# A nanobody against an HPF/RaiA family protein

The target was an HPF/RaiA family ribosome-associated protein from Planctomycetia.

Target sequence: MWVEVIGRGVEVDEAVRYRVERRLRFALGRFGGVLGRVAVHSADVNGPRGGVDKQCRVVADVTGCGYGPVVVQNAAADLAALIDRAADRAGRAVRRRMNRARLSGWRAAPAASEGN

Starting nanobody, numbered sequentially along the chain: QVQLQESGGGLVQAGGSLRLSCAASGSTSSISYTGWYRQAPGKEREFVAGISSGGYTDYADSVKGRFTISRDNAKNTVYLQMNSLKPEDTAVYYCAVAKGMLFGPAGSNPKYYDYWGQGTQVTVSS

Folding the sequences together gives this model.
Amino acid sequence: MWVEVIGRGVEVDEAVRYRVERRLRFALGRFGGVLGRVAVHSADVNGPRGGVDKQCRVVADVTGCGYGPVVVQNAAADLAALIDRAADRAGRAVRRRMNRARLSGWRAAPAASEGN
Amino acid sequence: QVQLQESGGGLVQAGGSLRLSCAASGSTSSISYTGWYRQAPGKEREFVAGISSGGYTDYADSVKGRFTISRDNAKNTVYLQMNSLKPEDTAVYYCAVAKGMLFGPAGSNPKYYDYWGQGTQVTVSS
């Protein structure tokens, strides 16, 4: 899989990129053969004063299944905790998508007979 | 823009060692993954090894246990230590870099790399 980290109103420094890498490897690494682009959007949003003011959205493209991307979104005050939770939720959502796609037969299309 | 310069290639006898270097210049803070590829005469370019900016490494099965990839961030240089070299390792070795983080199989796909070096020849004599 190919991961892109996008910030709006939040600095995406080396520490943020390293944490995203570490957490997404743990949560998504086993799906790397079926994931294409994974976008991690981090934003600073207008929350309550001193409260939840950051948002993280993970968009994961699952190749060859036709269900569209997996999308998860979280909000928190702490960016590091936000990344960790978003990565965990992305992993669970991709696993659920893979289980659904498997029931529809997307993995049953071998090279010579894969018309579907 | 990123420029890559490979060095450290040459002629070595089977069982010998070489260390390749890939020095990056330009917008090096944008690099998230560095890969080594090789191309033997009449063959397609194949993945050898890769390293992420976070220090995670990937290896082709044919080189596991013999080759080690490493990075020196202060010098913007990635190294490929090649031990126990075989005649089959004879090729032009290319380094390449990607702005995106490449995990597992993505590191072995040339289409995800944004910049390529010009290559360095490695020749292993029997």

None of these binders was made or tested; all structures and binding effects are computed predictions.

## Contacts with Met1 and the helix

The first variant carried Ala106→Gly in the binder's CDR3, where alanine had packed against the target's Met1. In comparison to the running best, still the starting design, it showed a predicted loss of affinity. No reliable binding arrangement emerged. Glycine lacks alanine's methyl group and makes the backbone more flexible, and either change may have unsettled the loop.

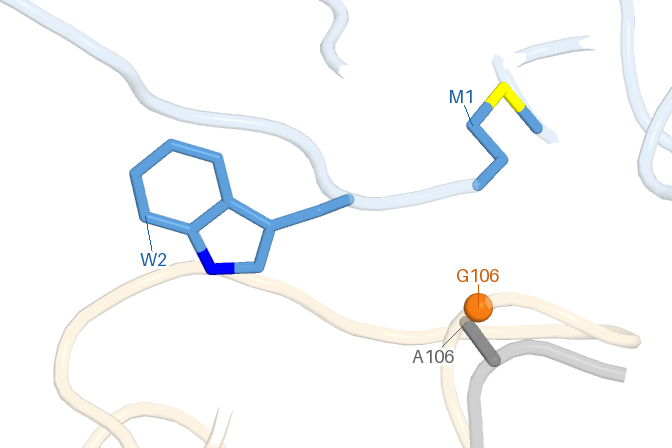
Ala106→Gly near the target's Met1 and Trp2, with the old side chain in gray, the new one in orange and target residues in blue. Only one of the repeated predictions is pictured each time, with dashes for its possible hydrogen bonds; the text follows the consensus of the predictions, so the two can differ.

Ser53→Lys replaced a CDR2 serine that only grazed Glu21 on the target's helix. With this replacement, the binder was expected to track the running best closely. The lysine lay against the target's Glu14 and Tyr18 and formed a salt bridge with Glu14, but it was not kept. Exposed charge pairs often gain little, because water already satisfies both partners.

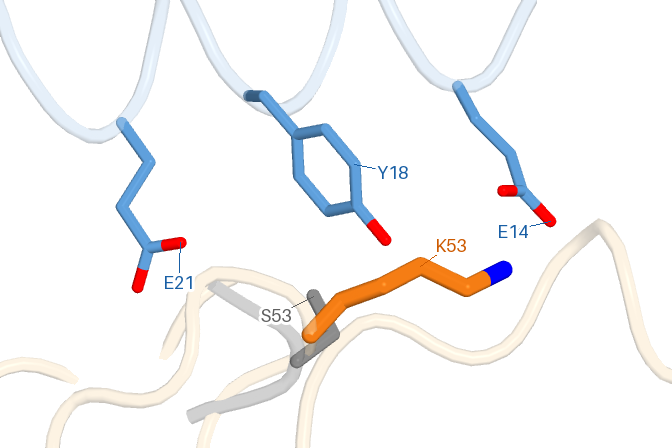
Ser53→Lys with the target's Glu14, Tyr18 and Glu21.

Tyr56→Phe removed the hydroxyl from a CDR2 ring that rested on the target's Glu21 and Arg25. Our model suggested that this hindered recognition of the target. Phenylalanine kept that packing and also reached Arg22, so the contacts did not explain the loss. The hydroxyl may simply have suited these charged surroundings.

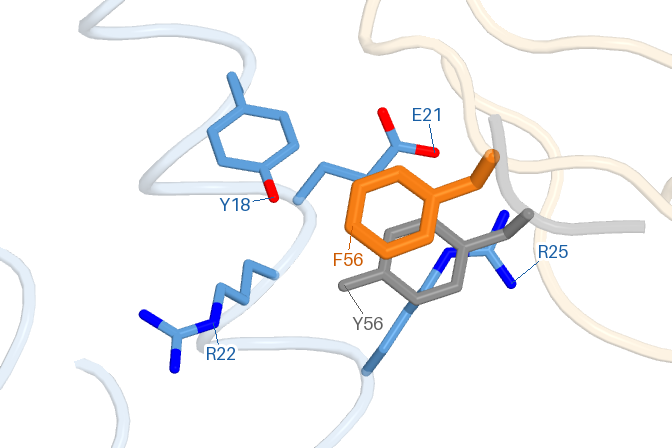
Tyr56→Phe with the target's Tyr18, Glu21, Arg22 and Arg25.

Ala106→Leu enlarged the CDR3 alanine that touched the target's Met1. Against the running best, this binder showed a large drop in predicted affinity. Its position on the target could not be modelled with confidence. Taken with the glycine result, this suggested a snug site, where a methyl group helped but leucine had too little room.

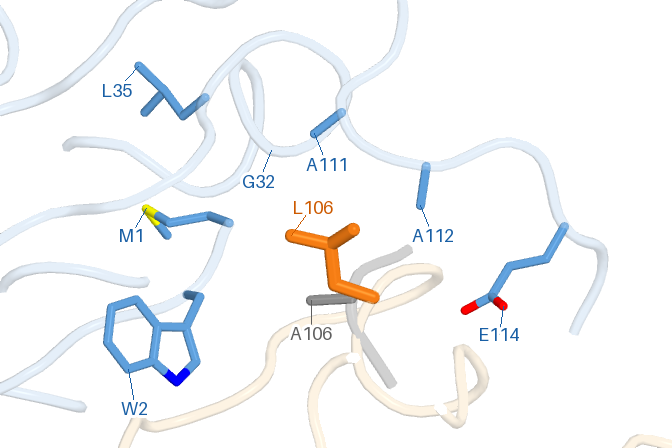
Ala106→Leu with target residues including Met1, Trp2, Gly32 and Leu35.

## CDR3 along the N-terminal strand

Gly100→Lys added a side chain where CDR3 had only brushed Trp2 and Val3 on the target's first strand. With it, the binder was predicted to outbind the running best. Lys100 packed on Trp2, while the binder's Leu102 gave up its contact with that ring. Lysine's long hydrocarbon stem can cover an indole while its charged tip stays in water, which probably explained the gain. This variant became the running best.

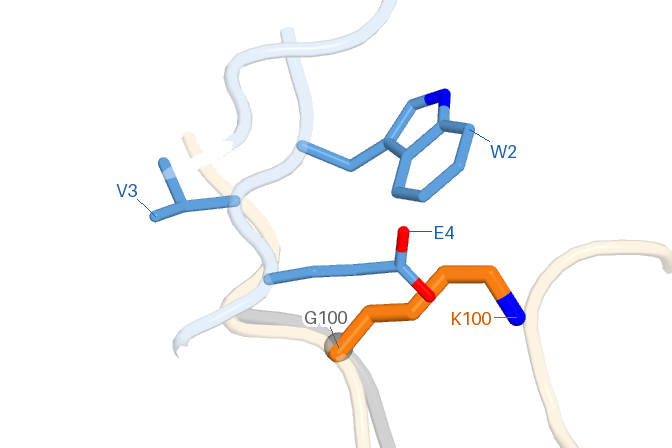
Gly100→Lys with the target's Trp2, Val3 and Glu4.

Phe103→Ile changed a CDR3 residue that made a backbone hydrogen bond with the target's Met1 and packed on Met1, Val3, Glu21, Leu24 and Arg25. The model suggested that it enhanced recognition, and it was carried forward with Lys100. Isoleucine kept the backbone bond but packed only on Met1 and Arg25. Elsewhere, the binder's Ser32 gained a hydrogen bond to Arg17, Tyr56 reached Arg22 and Pro105 met Gly32, while Met101 lost touch with the target's Val5 and Val20. The smaller side chain may have let the loops settle better, and its β-branching suits an extended backbone.

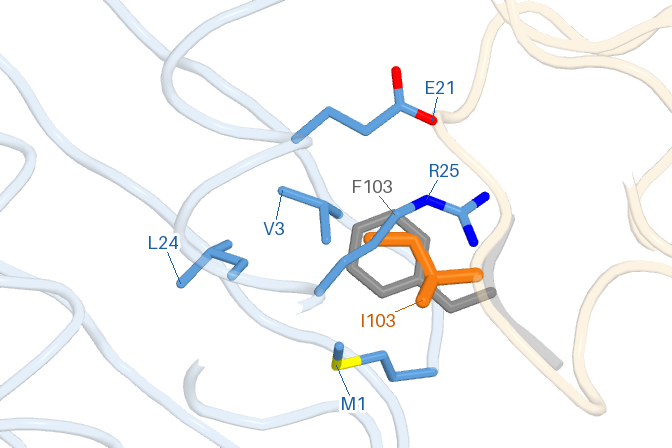
Phe103→Ile with the target's Met1, Val3, Glu21, Leu24 and Arg25.

## CDR2 against the helix

Gly54→Ile/Ile103→Leu altered a CDR2 glycine in light contact with the target's Tyr18 and Glu21, along with the CDR3 isoleucine on Met1 and Arg25. Compared with the running best, the variant showed a computed loss of affinity. Ile54 packed on Tyr18 and Glu21, and Leu103 kept the earlier contacts and added Val3. Extra packing evidently was not enough. The CDR2 turn may have needed glycine's flexibility, or position 103 its β-branch, but the effects could not be separated.

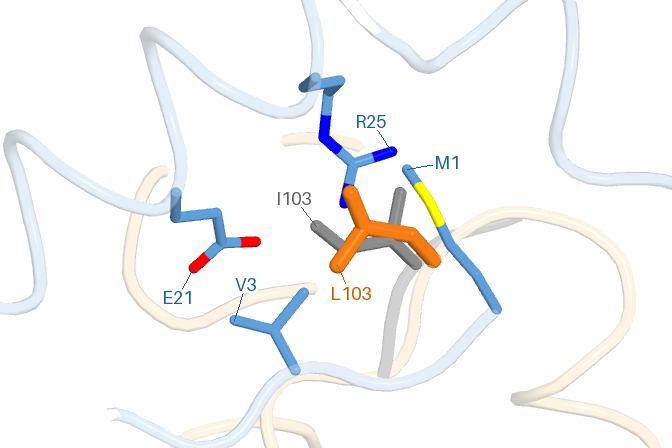
Ile103→Leu with the target's Met1, Val3, Glu21 and Arg25.

Gly54→Leu/Tyr56→Ile changed the same glycine and the tyrosine spanning the target's Glu21, Arg22 and Arg25. With both included, the binder was expected to underperform the running best. Leu54 lay against Tyr18, Glu21 and Arg22, whereas Ile56 reached only Arg25. The binder shifted on the target, and its Ser32 lost the hydrogen bond to Arg17. Added bulk at 54, the missing ring at 56, or both may have displaced CDR2.

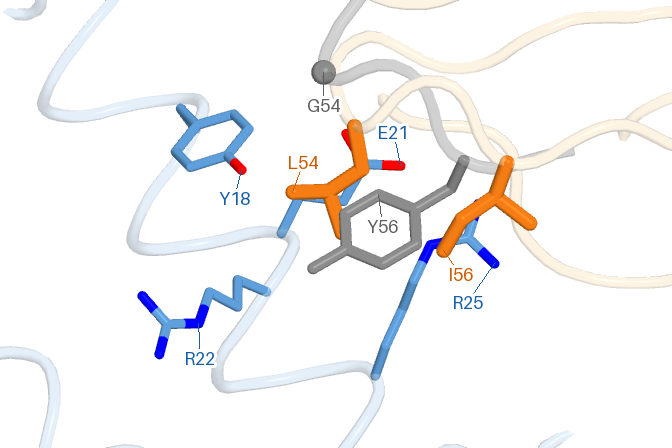
Gly54→Leu/Tyr56→Ile with the target's Tyr18, Glu21, Arg22 and Arg25.

Ser52→Val replaced the CDR2 serine that hydrogen-bonded to the target's Glu21. The model indicated that this severely hindered recognition. Valine touched Glu21 but could not donate a side-chain hydrogen bond. The binder's Arg71 gained a salt bridge with Glu14, while Ser32 lost Arg17 and Tyr56 lost Arg22. Covering a carboxylate while removing its polar partner was the likely cost.

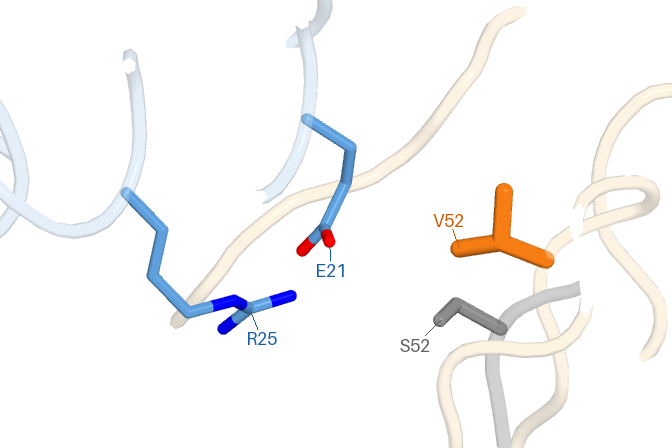
Ser52→Val with the target's Glu21 and Arg25.

## The centre and rim of the interface

Met101→Ala/Ala106→Val changed two CDR3 residues. Methionine had formed a backbone hydrogen bond with the target's Val3 and packed on Val3, Arg17 and Glu21, while alanine had touched Met1. Relative to the running best, predicted affinity fell sharply. Ala101 kept its hold on Val3 but no longer reached the helix, and Val106 still touched Met1. The binder's Tyr56, Asn73 and Ile103 picked up contacts with Tyr18, Glu14 and Val3, respectively, while Ser32 lost Arg17 and Pro105 lost Gly32. A gap at 101 and crowding at 106 were both plausible causes.

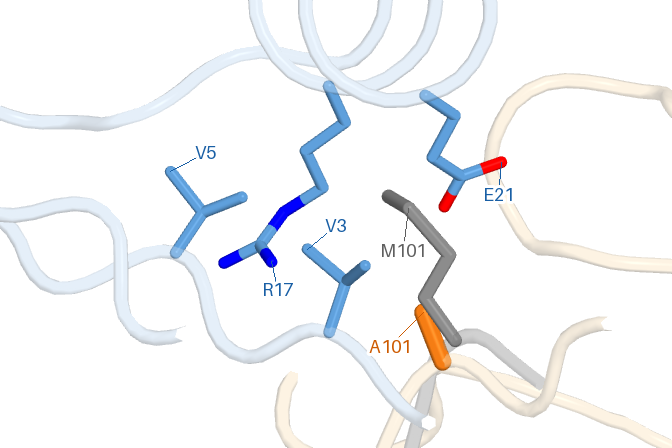
Met101→Ala with the target's Val3, Val5, Arg17 and Glu21.

Tyr56→Arg/Ser108→Asp replaced the CDR2 ring on the target's Glu21, Arg22 and Arg25, and a CDR3 serine with no lasting target contact. With this pair, the binder was predicted to fall far behind the running best. The model found no convincing complex. Arg56 could have been repelled by the target's arginines, although an effect of Asp108 on the loop could not be excluded.

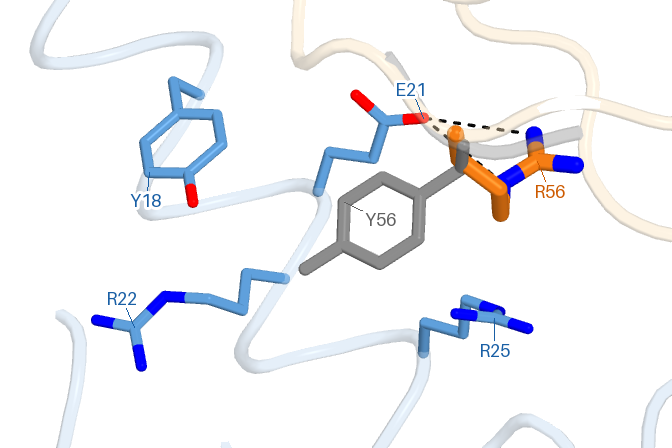
Tyr56→Arg with the target's Tyr18, Glu21, Arg22 and Arg25.

Gly54→Asn/Asn109→Tyr changed the CDR2 glycine beside the target's Tyr18 and Glu21, and a CDR3 asparagine hydrogen-bonded to the backbone of the target's Gly115. Our model suggested that recognition was greatly impaired. The binder's placement became uncertain, leaving no dependable contacts to interpret. Crowding at 54 or loss of the asparagine's bond might have contributed.

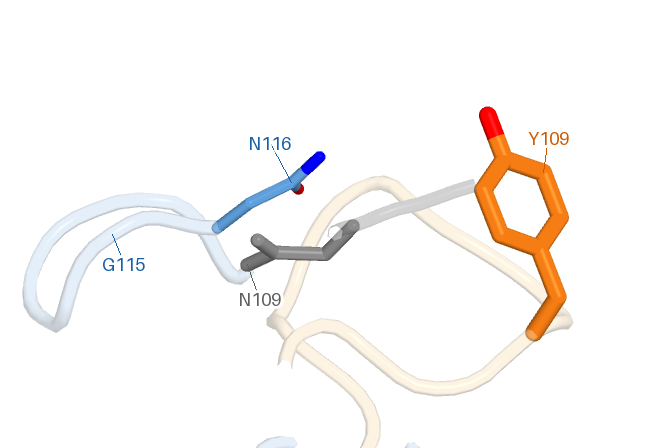
Asn109→Tyr, laid onto the earlier design's pose, with the target's Gly115 and Asn116.

Asp58→Gln removed a charge from a CDR2 position that only skimmed the target's Arg25. In comparison to the running best, predicted affinity was essentially unchanged. Glutamine made no persistent target contact, and the binder's Ser32 lost its bond to Arg17. Neither that bond nor the charge at 58 appeared essential, and the replacement was not kept.

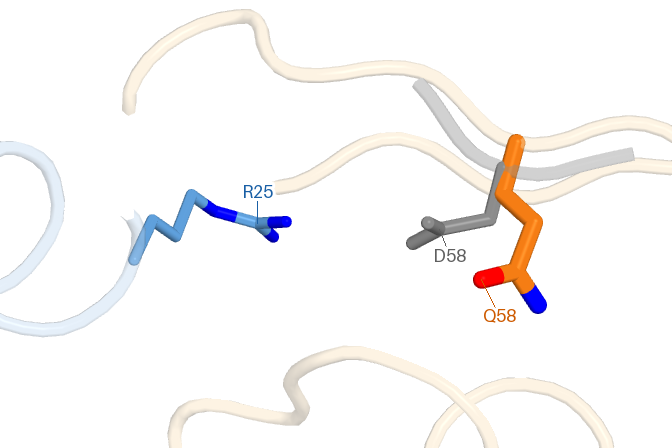
Asp58→Gln with the target's Arg25.

## CDR3 around Trp2 and Val3

Ile103→Gln/Tyr112→Phe replaced the isoleucine on the target's Met1 and Arg25, and a CDR3 tyrosine packed on Trp2. With both present, the binder was expected to bind far more weakly than the running best. No trustworthy bound structure was obtained. A polar amide may have been a poor substitute for isoleucine beside Met1, but the replacement at 112 could also have mattered.

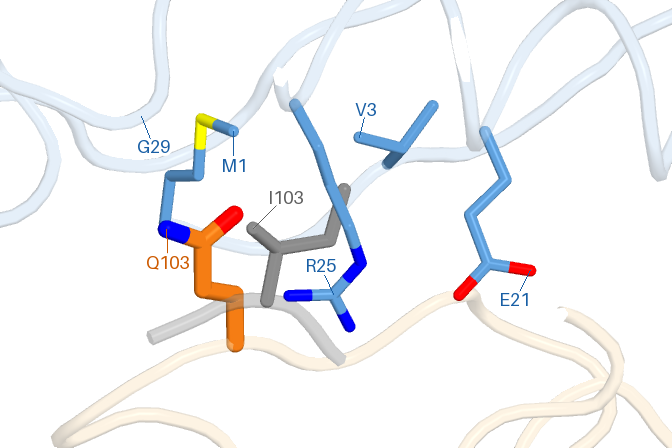
Ile103→Gln with the target's Met1, Val3, Glu21, Arg25 and Gly29.

Met101→Ile/Tyr112→Leu changed the methionine lying among the target's Val3, Arg17 and Glu21, and the tyrosine on Trp2. The model suggested that the pair improved recognition, making this the running best. Both new residues preserved their predecessors' contacts, including the backbone bond to Val3. The binder's Ser29 gained a backbone hydrogen bond to Arg17 and Lys100 reached Glu4, while Ser32 lost Arg17 and Tyr56 lost Arg22. Isoleucine may have steadied the strand pairing, or leucine may have fitted Trp2 better; neither could be credited alone.

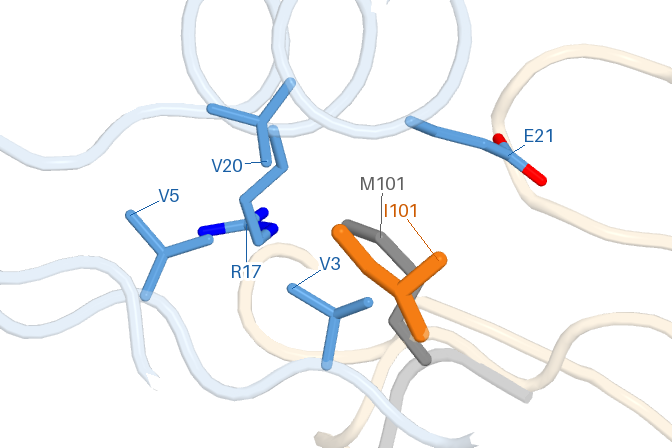
Met101→Ile with the target's Val3, Val5, Arg17, Val20 and Glu21.

Leu112→Ile moved the branch point of the binder side chain resting on the target's Trp2. Against the running best, the variant showed a large predicted loss of affinity. Ile112 still packed on Trp2, and the binder's Ile103 gained Leu24, so the contacts offered no explanation. Branching next to the backbone, which neither tyrosine nor leucine has, may have strained this part of CDR3.

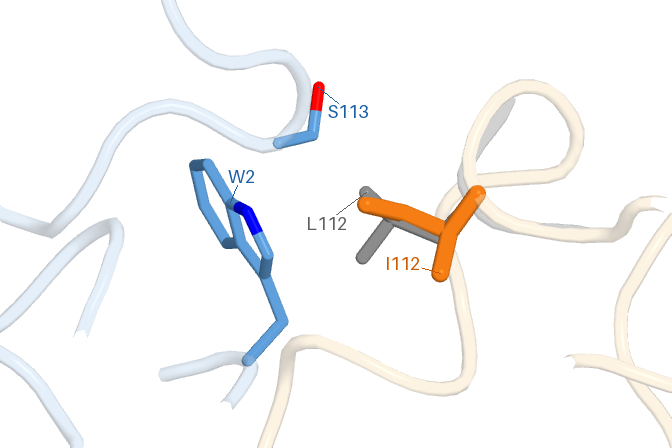
Leu112→Ile with the target's Trp2 and Ser113.

Leu102→Pro/Leu112→Ser replaced a CDR3 leucine whose backbone hydrogen-bonded to the target's Arg25, and the leucine on Trp2. With these included, the binder was predicted to underperform the running best by a wide margin. Pro102 only grazed Met1, Trp2 and Arg25, and Ser112 made no stable contact. The binder's Tyr56 and Ile103 regained Arg22 and Val3, but Ser29 lost Arg17. Proline may have distorted the paired backbone, while serine probably left Trp2 less covered.

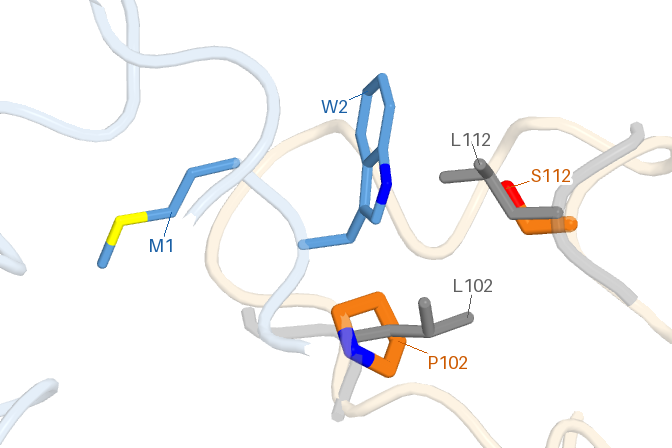
Leu102→Pro/Leu112→Ser with the target's Met1 and Trp2.

Ile101→Arg put a charge where the binder's isoleucine had packed on the target's Val3, Arg17 and Glu21. Our model suggested that this strongly hindered recognition. Arginine kept the backbone bond to Val3 and formed salt bridges with Glu14 and Glu21, but stopped packing on Val3 and Arg17. The binder's Tyr56, Leu102 and Ile103 gained packing, while Ser29 and Gly54 lost their backbone bonds to Arg17 and Glu21, and Lys100 lost Glu4. The salt bridges apparently could not make up for the lost hydrophobic fit and hydrogen bonds.

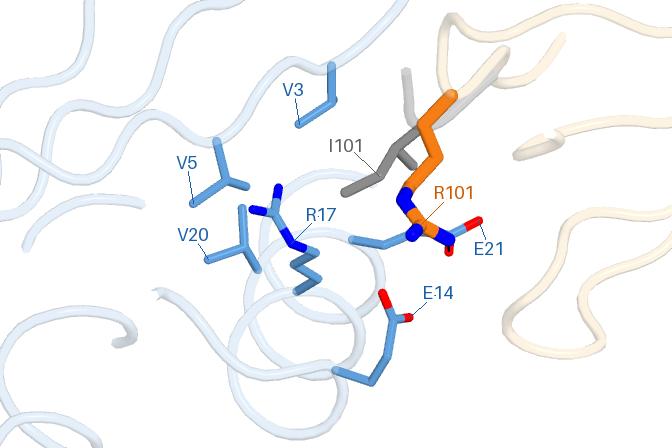
Ile101→Arg with the target's Val3, Val5, Glu14, Arg17, Val20 and Glu21.

## What this target wants from a binder

The best design overall carried Gly100→Lys/Met101→Ile/Phe103→Ile/Tyr112→Leu. It was predicted to bind far better than the starting nanobody, with a confidently modelled interface.

Final sequence: QVQLQESGGGLVQAGGSLRLSCAASGSTSSISYTGWYRQAPGKEREFVAGISSGGYTDYADSVKGRFTISRDNAKNTVYLQMNSLKPEDTAVYYCAVAKKILIGPAGSNPKLYDYWGQGTQVTVSS

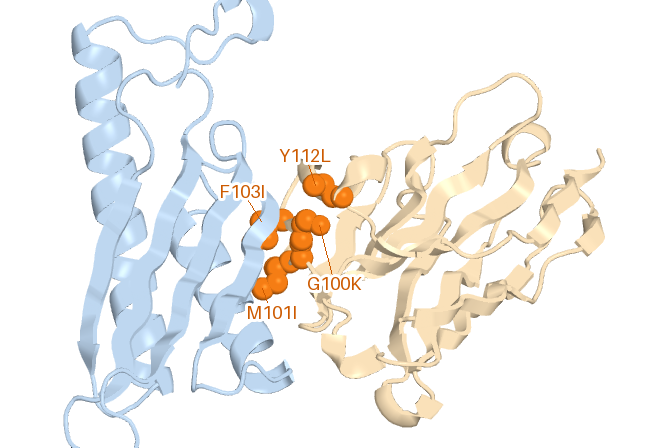
The final complex, with the target in pale blue, the binder in pale orange and side chains that differ from the start as orange spheres.

The predictions favored a CDR3 that paired with the target's first strand, through backbone bonds from binder positions 101 and 103 to Val3 and Met1. Medium-sized hydrophobic side chains suited both positions, with isoleucine at each in the best design. Lysine at 100 and leucine at 112 covered the target's Trp2, and a small alanine at 106 fitted against Met1.

On the helix, the predictions favored a hydrogen-bonding serine at binder position 52 facing Glu21 and tyrosine at 56 across Glu21 and Arg25. Backbone bonds from the binder's Ser29, Gly54 and Leu102 to Arg17, Glu21 and Arg25 completed the interface. Glycine was the safest choice at 54, although it was never replaced alone.

The predictions argued against valine at 52, phenylalanine at 56, arginine at 101, glycine or leucine at 106, and isoleucine at 112. Proline at 102 and glutamine at 103 were suspect, but appeared only in pairs. No variant that added a salt bridge to the target's Glu14 improved predicted binding, and a close fit along the strand appeared to matter more than extra contacts.